Q: The target is the YbaK/aminoacyl-tRNA synthetase-associated domain-containing protein from Corynebacterium, and the binder is a 72-residue minibinder. Every structure and outcome discussed here is a computed prediction; no assay stands behind any of it.

Target sequence: MSQPENSTATDSANNPAAKPDNAPDNIVEVITMNPDVSDTASFMEKYDVSASQSINSIVVSVKSNGERAPYLVLVPATHTLDNKGMKRALGGKASFMPMDDALALTQMERDSVGPIGLPDGLGVVGDSSRLNEESYIIGGGKLGIKYRIAHDALLKLIDIDARDIFNERTP

Starting binder, the first current lead: NEAIRNEWERILIAALEELDDEMDRSPAPPSPAIRRRYEMAQALLIQLQGPLPPDMAELAAEVEELERLMAQ

Predicted complex (target, then binder):
């Protein structure tokens, strides 16, 4: 009686917590930034990206009951954080983290912070009611790399799906 | 550029902390002026923490304007 042989593909190479890469399975497109496309408007035109598809990954530190916990917040470029909403959702005051601290925590490169490949202990916060596109642009964790991610795949990265944590930006 | 970027970041984070503290002093919605300063400081910080334009003069002017508004 023979058995199928397929166990080798499931070995240690499938340790996702330790293995960020350039083309994760949940990524639709990997974008390598050309130096000539350095500004936001040129980038958005070249890659067919609206502001509502662009996601800023913002690292905050929340103090609650004398303890601090870090979070990465998925903020649509059309929105800003609401201070009182964040306090309600995360149980304490959220303080913006200086970039050097955020880079040390995420182990990512400057200008590239995003939700893919995060180390353990960093919760991802979002508001799925503000995510109404088919795909989004997020930082790729490495200098000059961005990812286009499908809607459903981005939602799966959210650990805390909160409401009323953002305000629409005023022109 | 790294030292200037770090200094502007400190200014913007401090402004956001001060505005957060002010908004926390009251359950009422913040005034339009306070909301505008908070949105401005946050947008500048996000821009500063991302890829920067080659000419920083406009960003510098906006940080200076925020500082003037915060001092009022």
């Amino acid at each position: 009686m023979s058995q199928p042989e397929n166990s080798t593909a499931t070995d240690s190479a499938n340790n996702p917590a330790a293995k960020p890469d350039n083309a994760p399975d949940n990524i639709v497109e990997v974008i390598t930034m050309n130096p000539d496309v350095s500004d936001t408007a040129s980038f958005m035109e070249k890659y067919d990206v609206s502001a509502s598809q662009s996601i800023n990954s913002i690292v905050v530190s929340v103090k609650s009951n004398g303890e601090r916990a870090p979070y990465l917040v998925l903020v649509p470029a059309t929105h800003t954080l609401d201070n009182k909403g964040m306090k309600r959702a995360l149980g304490g005051k959220a303080s913006f983290m200086p970039m050097d601290d955020a880079l040390a925590l995420t182990q990512m490169e400057r200008d590239s912070v995003g939700p893919i490949g995060l180390p353990d202990g960093l919760g991802v916060v979002g508001d799925s009611s503000r995510l109404n596109e088919e795909s989004y642009i997020i930082g790729g964790g490495k200098l000059g790399i961005k990812y286009r991610i499908a809607h459903d795949a981005l939602l799966k990265l959210i650990d805390i799906d909160a409401r009323d944590i953002f305000n629409e930006r005023t022109p | 550029n790294e030292a200037i970027r770090n200094e502007w970041e400190r200014i913007l984070i401090a402004a956001l902390e001060e505005l957060d503290d002010e908004m926390d002093r009251s359950p009422a919605p913040p005034s339009p002026a306070i909301r505008r300063r908070y949105e401005m400081a946050q947008a500048l910080l996000i821009q500063l923490q991302g890829p920067l334009p080659p000419d920083m003069a406009e960003l510098a002017a906006e940080v200076e304007e925020l500082e003037r508004l915060m001092a009022q």

The first step pairs Glu2Arg with Ala28Ile. On the binder's first helix, Glu2 forms a salt bridge with target Arg110 but sits near like-charged Asp100. Ala28, in the loop after that helix, only grazes target Lys84. Tell me if this pair compromises binding.

A: It isn't predicted to; binding stays about level, and the current lead stands. Arg2 now forms a salt bridge with Asp100 in place of the one with Arg110, while Ile28 finds no steady contact. Binder Pro51 and Pro53 also pack on target Asp39. One charge pairing probably stands in for the other.

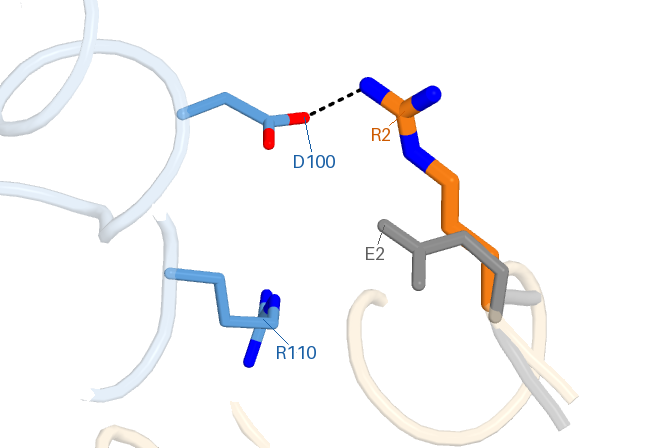
Glu2Arg on the binder, with the old side chain in gray, the new one in orange and target residues Asp100 and Arg110 in blue. Dashes in these pictures mark polar contacts in a single prediction; the discussion ignores those that don't recur across predictions.

Q: Next, Asp21Glu with Met23Ser, both on helix 1. Asp21 forms a salt bridge with target Lys93. Met23 packs against target Asn83, and its backbone hydrogen-bonds to Lys84. Does this variant show enhanced affinity over the current lead?

A: No, it is predicted to be far weaker, so the lead is unchanged. The model finds no placement it trusts for this variant, which leaves no new contacts to interpret. Serine is smaller and more polar than methionine, so lost packing may contribute, but this step alone can't separate the two swaps.

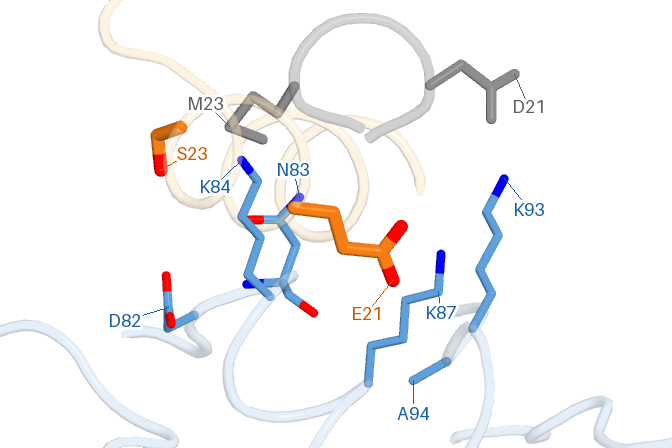
Asp21Glu and Met23Ser, laid onto the earlier design's pose, near target residues Asn83, Lys84 and Lys93.

Q: Now Glu39Arg, on helix 2. Glu39 hydrogen-bonds to target Thr170. If the binder carried this swap, would its binding get stronger?

A: No, the prediction is that it would weaken, so the lead keeps Glu39. Arg39 merely grazes target Thr80, and the backbone hydrogen bond from Met23 to Lys84 disappears too. Losing the polar link to Thr170 is a likely part of the cost.

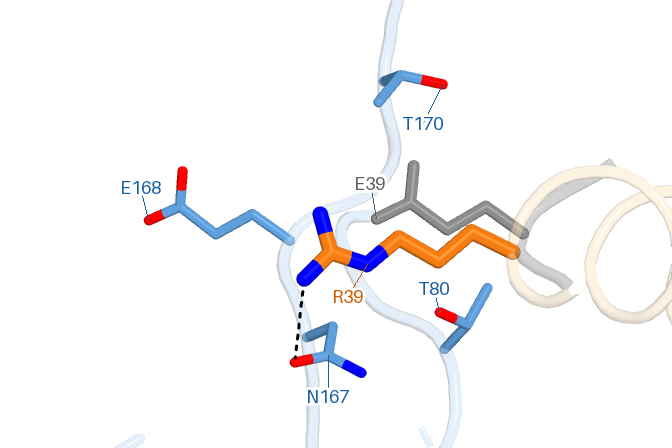
Glu39Arg on the binder, near target residues Thr80, Glu168 and Thr170.

Q: The next step is Asp21Glu again, this time with Arg36Ser. Asp21 still has its salt bridge with target Lys93; Arg36, on helix 2, has no steady target contact. Gain, loss or no change?

A: No change to speak of in predicted binding, and the lead stays. Glu21 only grazes Lys93, and Ser36 touches nothing steadily. Keeping the negative charge at 21 may help it pass. Since Asp21Glu is tolerated here, Met23Ser becomes the likelier culprit in the earlier pair.

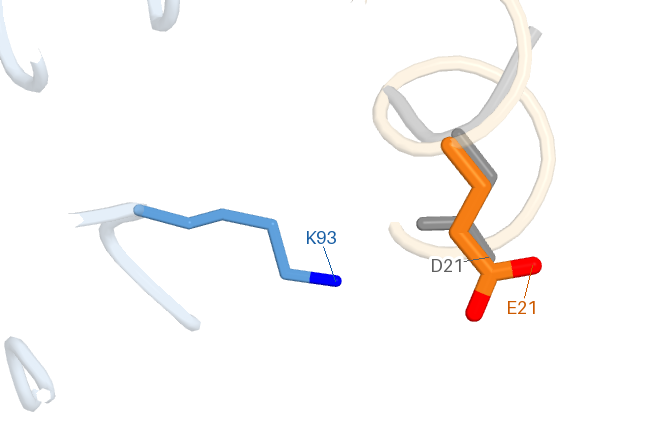
Asp21Glu on the binder, facing target residue Lys93.

Q: Take Ile46Glu, on helix 2. Ile46 packs on target Asn56 and Ile58. Would this swap make the binder better?

A: Probably not; it is predicted to be worse, and the lead keeps Ile46. Glu46 gains a hydrogen bond to Asn56, and Glu39 picks up packing on target Arg169 and Thr170 plus a hydrogen bond to Thr170's backbone. But Gln42 loses its packing on Leu81. A charged side chain probably suits the greasy surface of Ile58 poorly.

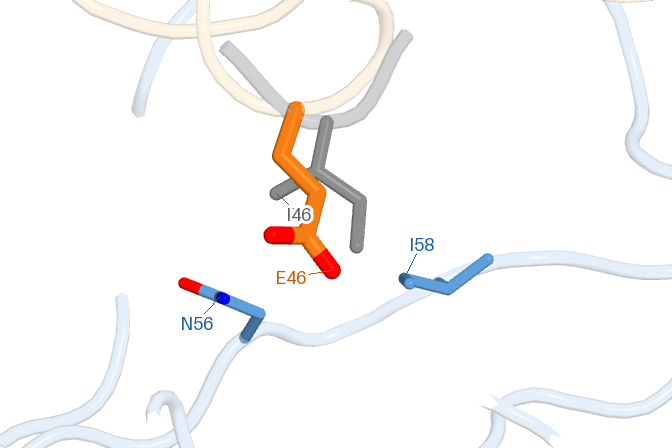
Ile46Glu on the binder, near target residues Asn56 and Ile58.

Q: Back on helix 1, Glu17Ser comes with Met23Asn. Glu17 forms a salt bridge with target Lys93 and a hydrogen bond to Ser95; Met23 packs on Asn83 and reaches Lys84 through its backbone. Tell me if this pair compromises binding.

A: Yes, severely, according to the prediction, so neither swap is kept. Once more the model settles on no reliable pose, and no contacts can be read. Serine has no charge to offer Lys93, and asparagine is more polar than methionine. Either change could hurt; the pair doesn't say which matters more.

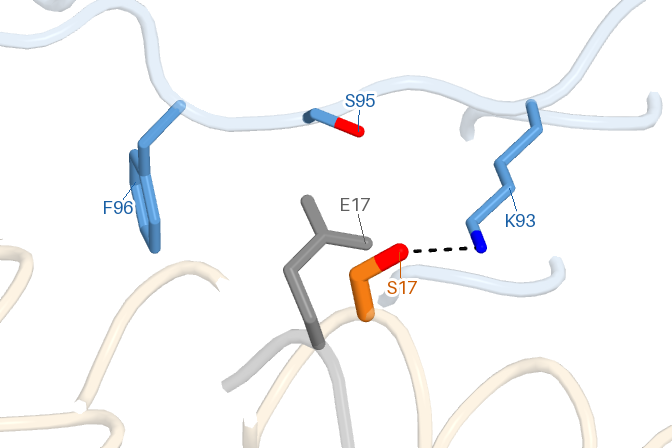
Glu17Ser on the binder, near target residues Lys93, Ser95 and Phe96.

Q: Then Trp8Leu, also on helix 1. Trp8 makes no steady contact with the target. Does the variant show enhanced affinity over the current lead?

A: No, its predicted affinity is comparable, and the lead stays. Leu8 has no steady target contact either, which probably explains the small effect. Elsewhere, Glu39 gains packing on Arg169 and a hydrogen bond to the backbone of Thr170.

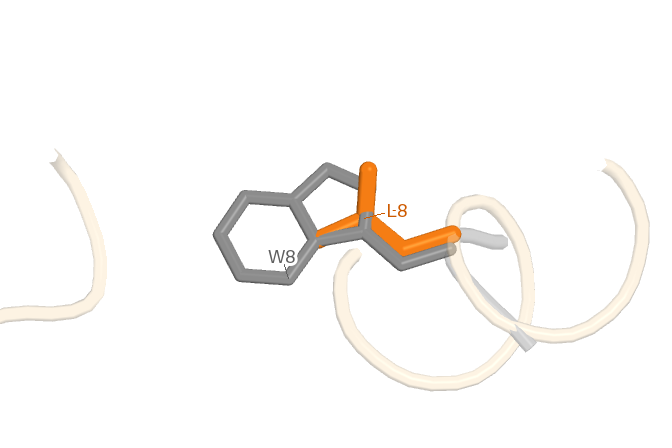
Trp8Leu on the binder, with no target residue close enough to be drawn.

Q: Consider Ala43Lys, on helix 2, where Ala43 just brushes target Arg169. If the binder carried this swap, would its binding get stronger?

A: No, it is expected to stay about the same, so Ala43 remains in the lead. Lys43 does pack on Arg169, but it brings a second positive charge close by. Repulsion may cancel what the added packing offers.

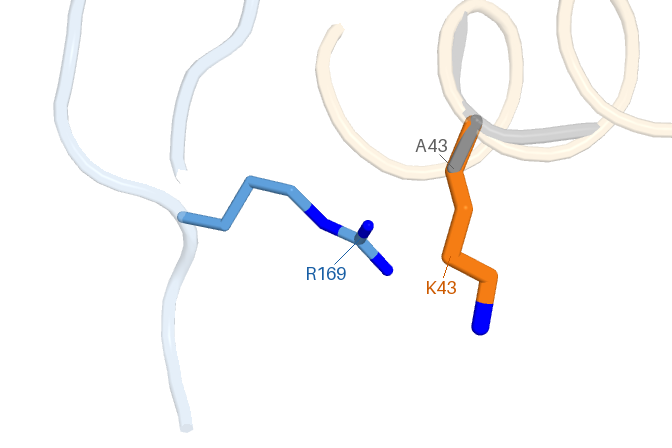
Ala43Lys on the binder, beside target residue Arg169.

Q: Two positions along, Leu45Ile. Leu45 packs on target Phe96. Gain, loss or no change?

A: No real change is predicted, and the lead is kept. Ile45 still packs on Phe96, as might be expected from a side chain equally greasy and similar in size. Glu39 gains a hydrogen bond to Thr170's backbone, and Pro53 packs on Asp39.

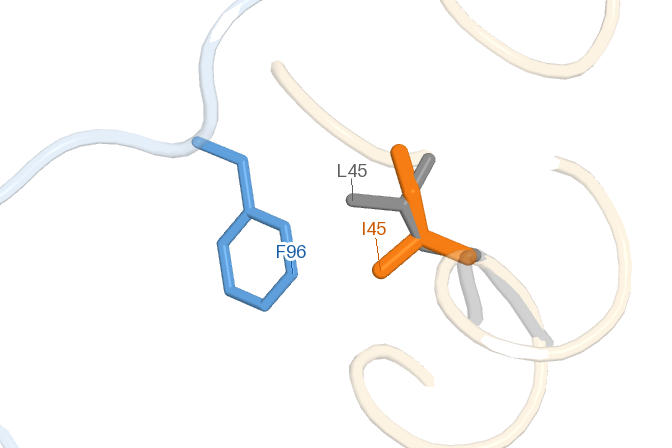
Leu45Ile on the binder, against target residue Phe96.

Q: Glu9Leu now, together with Arg36Glu. Glu9, on helix 1, packs on target Pro98 and hydrogen-bonds to the backbone of Met99. Arg36 has no steady target contact. Would this pair make the binder better?

A: Probably not; the prediction is worse, and the lead stands. Leu9 packs on Met99 but gives up Pro98 and the hydrogen bond, while Glu36 touches nothing steadily. Gln49 also loses its hydrogen bond to the backbone of Met97. Leucine's side chain can't hydrogen-bond, a plausible cause, though the swaps weren't separated.

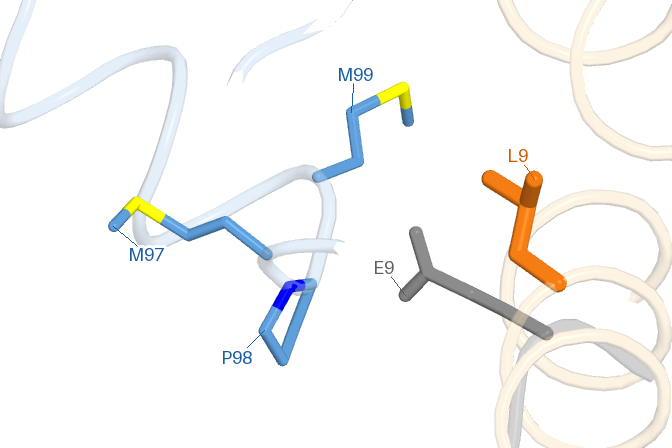
Glu9Leu on the binder, near target residues Met97, Pro98 and Met99.

Q: That brings up Gln49His, near the end of helix 2. Gln49 hydrogen-bonds to the backbone of target Met97 and packs on Met99. Tell me if this swap compromises binding.

A: It isn't predicted to; binding is about level, and the lead keeps Gln49. His49 holds the packing on Met99 but loses the hydrogen bond, and Arg5 loses its salt bridge with target Asp111. The contacts don't explain why those losses cost so little.

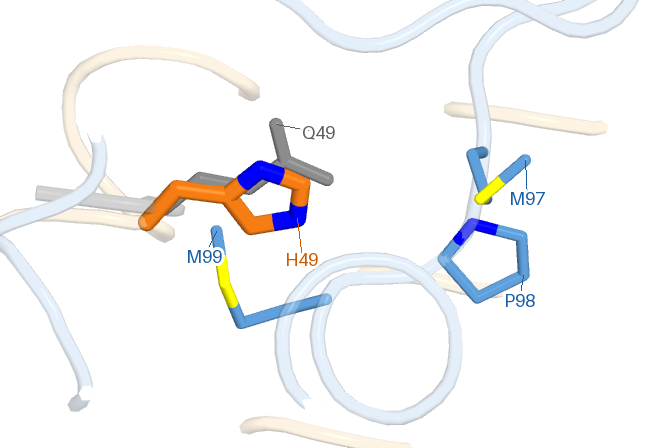
Gln49His on the binder, near target residues Met97, Pro98 and Met99.

Q: Arg36 again, now as Arg36Asn alone. It still has no steady target contact in the lead. Does the variant show enhanced affinity?

A: No, it is predicted to be comparable, and the lead is unchanged. Asn36 makes no steady contact either, so little effect is unsurprising. Glu39 gains a hydrogen bond to the backbone of Thr170.

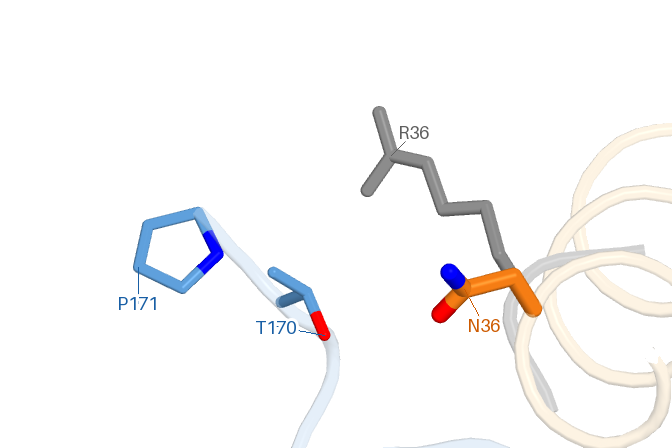
Arg36Asn on the binder, near target residues Thr170 and Pro171.

Q: Return to position 43 with Ala43Val. Ala43 still only skims target Arg169. If the binder carried this swap, would its binding get stronger?

A: Yes, it is predicted to get stronger, and Ala43Val is carried forward in a new current lead. Val43 packs on Arg169, while Glu39 packs on Arg169 and Thr170 and hydrogen-bonds to Thr170's backbone. Valine probably helps by adding nonpolar bulk without lysine's like charge.

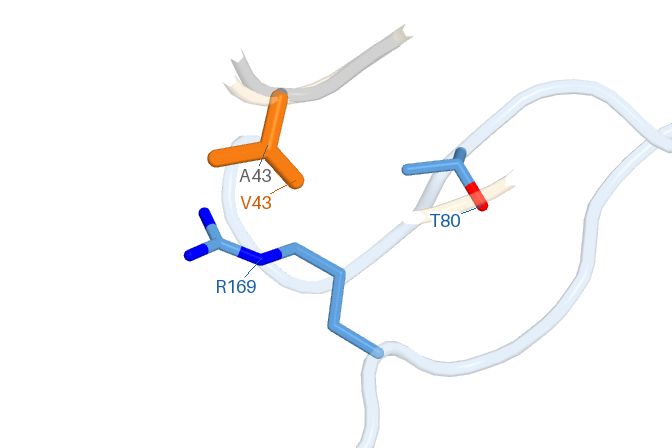
Ala43Val on the binder, near target residues Thr80 and Arg169.

Q: On that lead, Ile13Lys is joined by Leu45Glu. Ile13, on helix 1, packs on target Pro98, and Leu45 packs on Phe96. Gain, loss or no change?

A: A loss is predicted, so the lead with Val43 stays. Lys13 only skims Pro98, though Glu45 still packs on Phe96. Arg5 loses its salt bridge with Asp111, Glu9 loses its packing on Pro98, and Glu2 no longer sits near Asp100. Charged side chains are probably a poor match for these greasy contacts, but the blame can't be divided.

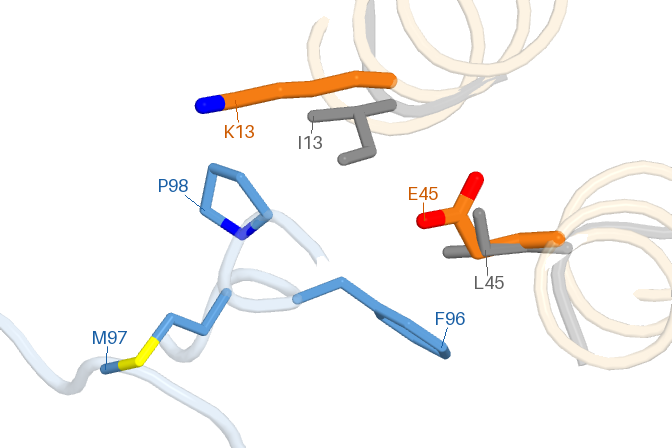
Ile13Lys and Leu45Glu on the binder, near target residues Phe96, Met97 and Pro98.

Q: Now Arg36Ile. In the current lead, Arg36 does hydrogen-bond to target Thr170. Would this swap make the binder better?

A: Probably not; predicted binding looks unchanged, and the lead keeps Arg36. Ile36 has no steady contact. Glu9 gains packing on Met99, and Pro51 gains packing on Asn56 and a backbone hydrogen bond to Lys146. Against that, Met23 and Ala28 lose backbone hydrogen bonds to Lys84, and Asp24 loses a salt bridge with Lys87. These shifts may roughly offset one another.

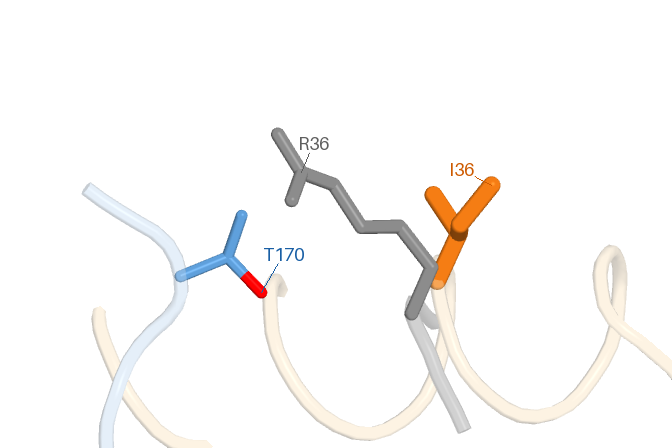
Arg36Ile on the binder, near target residue Thr170.

Q: Next, Ala28Leu with Ile46Ala. Ala28 hydrogen-bonds to target Lys84 through its backbone, and Ile46 packs on Asn56 and Ile58. Tell me if this pair compromises binding.

A: No, binding is predicted to hold about level, and the lead stays. Leu28 barely meets Lys84, and Ala46 only skims Asn56 and Ile58. Asp20 gains a salt bridge with Lys93, while Glu2 moves away from Asp100. Alanine is smaller than isoleucine but still nonpolar, which may be why it is tolerated where glutamate wasn't.

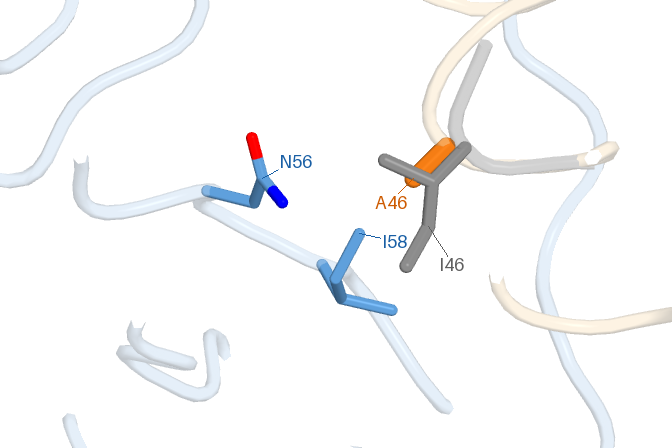
Ile46Ala on the binder, near target residues Asn56 and Ile58.

Q: On helix 1, Arg5Lys is combined with Leu16Val. Arg5 forms a salt bridge with target Asp111 but sits near like-charged Arg110; Leu16 packs on Phe96. Does the variant show enhanced affinity over the current lead?

A: Yes, enhanced, by prediction, and both swaps join Ala43Val in the current lead. Lys5 keeps the salt bridge without the close like charge, and Val16 still packs on Phe96. Glu2 now packs on Arg110, Glu9 on Met99 and Ile46 on Thr80. Met23 loses its contacts with Asn83 and Lys84, and Asp24 its salt bridge with Lys87. Easing the repulsion at Arg110 may help, but the two swaps weren't tested apart.

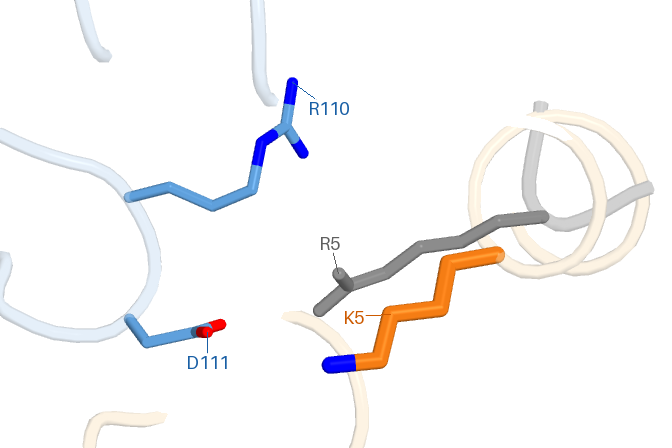
Arg5Lys on the binder, near target residues Arg110 and Asp111.

Q: Gln42Trp then comes with Pro53Tyr. Gln42, on helix 2, packs on target Thr80, Leu81 and Phe96 and hydrogen-bonds to Leu81's backbone. Pro53, in the loop after helix 2, packs on Met33, Ser38 and Asp39, and its backbone hydrogen-bonds to Thr40. If the binder carried both, would its binding get stronger?

A: No, it is predicted to weaken greatly, so the lead keeps Gln42 and Pro53. Trp42 keeps its three packing partners and adds Ile58 and Val75, but loses the hydrogen bond. Tyr53 shifts to Pro35 and pairs with Val37's backbone instead of Thr40. Ile13 gains Phe96, and Met23 and Asp24 regain Lys84 and Lys87, but Glu2 loses Arg110, Glu9 loses Met99 and Glu17 loses its salt bridge with Lys93. Two bulky aromatic side chains may disturb the fit; which does more harm is unclear.

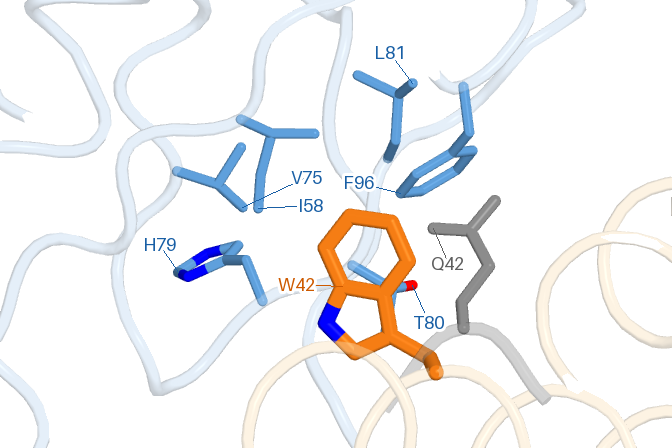
Gln42Trp on the binder, near target residues Ile58, Val75, Thr80, Leu81 and Phe96.

Q: Which design comes out best overall?

A: The current lead, carrying Arg5Lys, Leu16Val and Ala43Val. It is predicted to be far better than the starting binder.

Best predicted binder: NEAIKNEWERILIAAVEELDDEMDRSPAPPSPAIRRRYEMAQVLLIQLQGPLPPDMAELAAEVEELERLMAQ

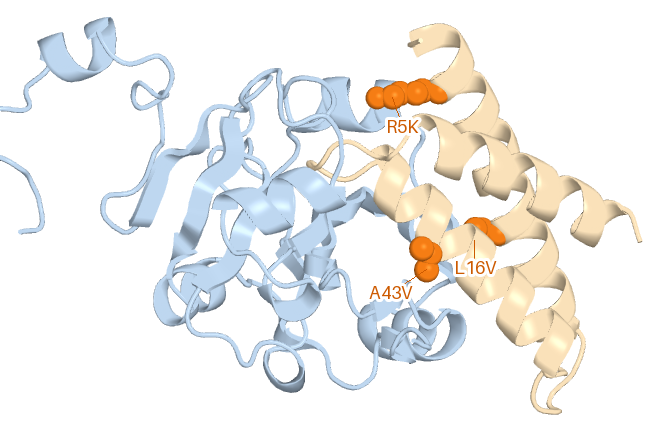
The whole final complex, with the target in pale blue, the binder in pale orange and the side chains that differ from the start as orange spheres.

Q: So what does this target want from a binder?

A: The predictions favor nonpolar side chains on the binder at 13, 16, 45 and 46, facing target Pro98, Phe96 and Ile58. Leucine or isoleucine serves at 45, and 46 seems to tolerate alanine, but glutamate at 46 is costly; charges at 13 and 45 fared badly together. At 43, compact, nonpolar valine is favored beside Arg169, where lysine gains nothing.

Around that core, charge should be matched. Acids at 17 and 21 face Lys93, lysine at 5 meets Asp111, and glutamate at 39 holds Thr170, where arginine is worse. Glutamate at 9 appears useful for its hydrogen bond to Met99's backbone, though its replacement was tested only in a pair. Gln42 and Pro53 are best left alone, at least not replaced together by large aromatics.

Met23 deserves caution: both pairs that made it polar failed badly, even though its own contacts are absent from the final design. Positions 8 and 36 look permissive, so changes there are predicted to matter little.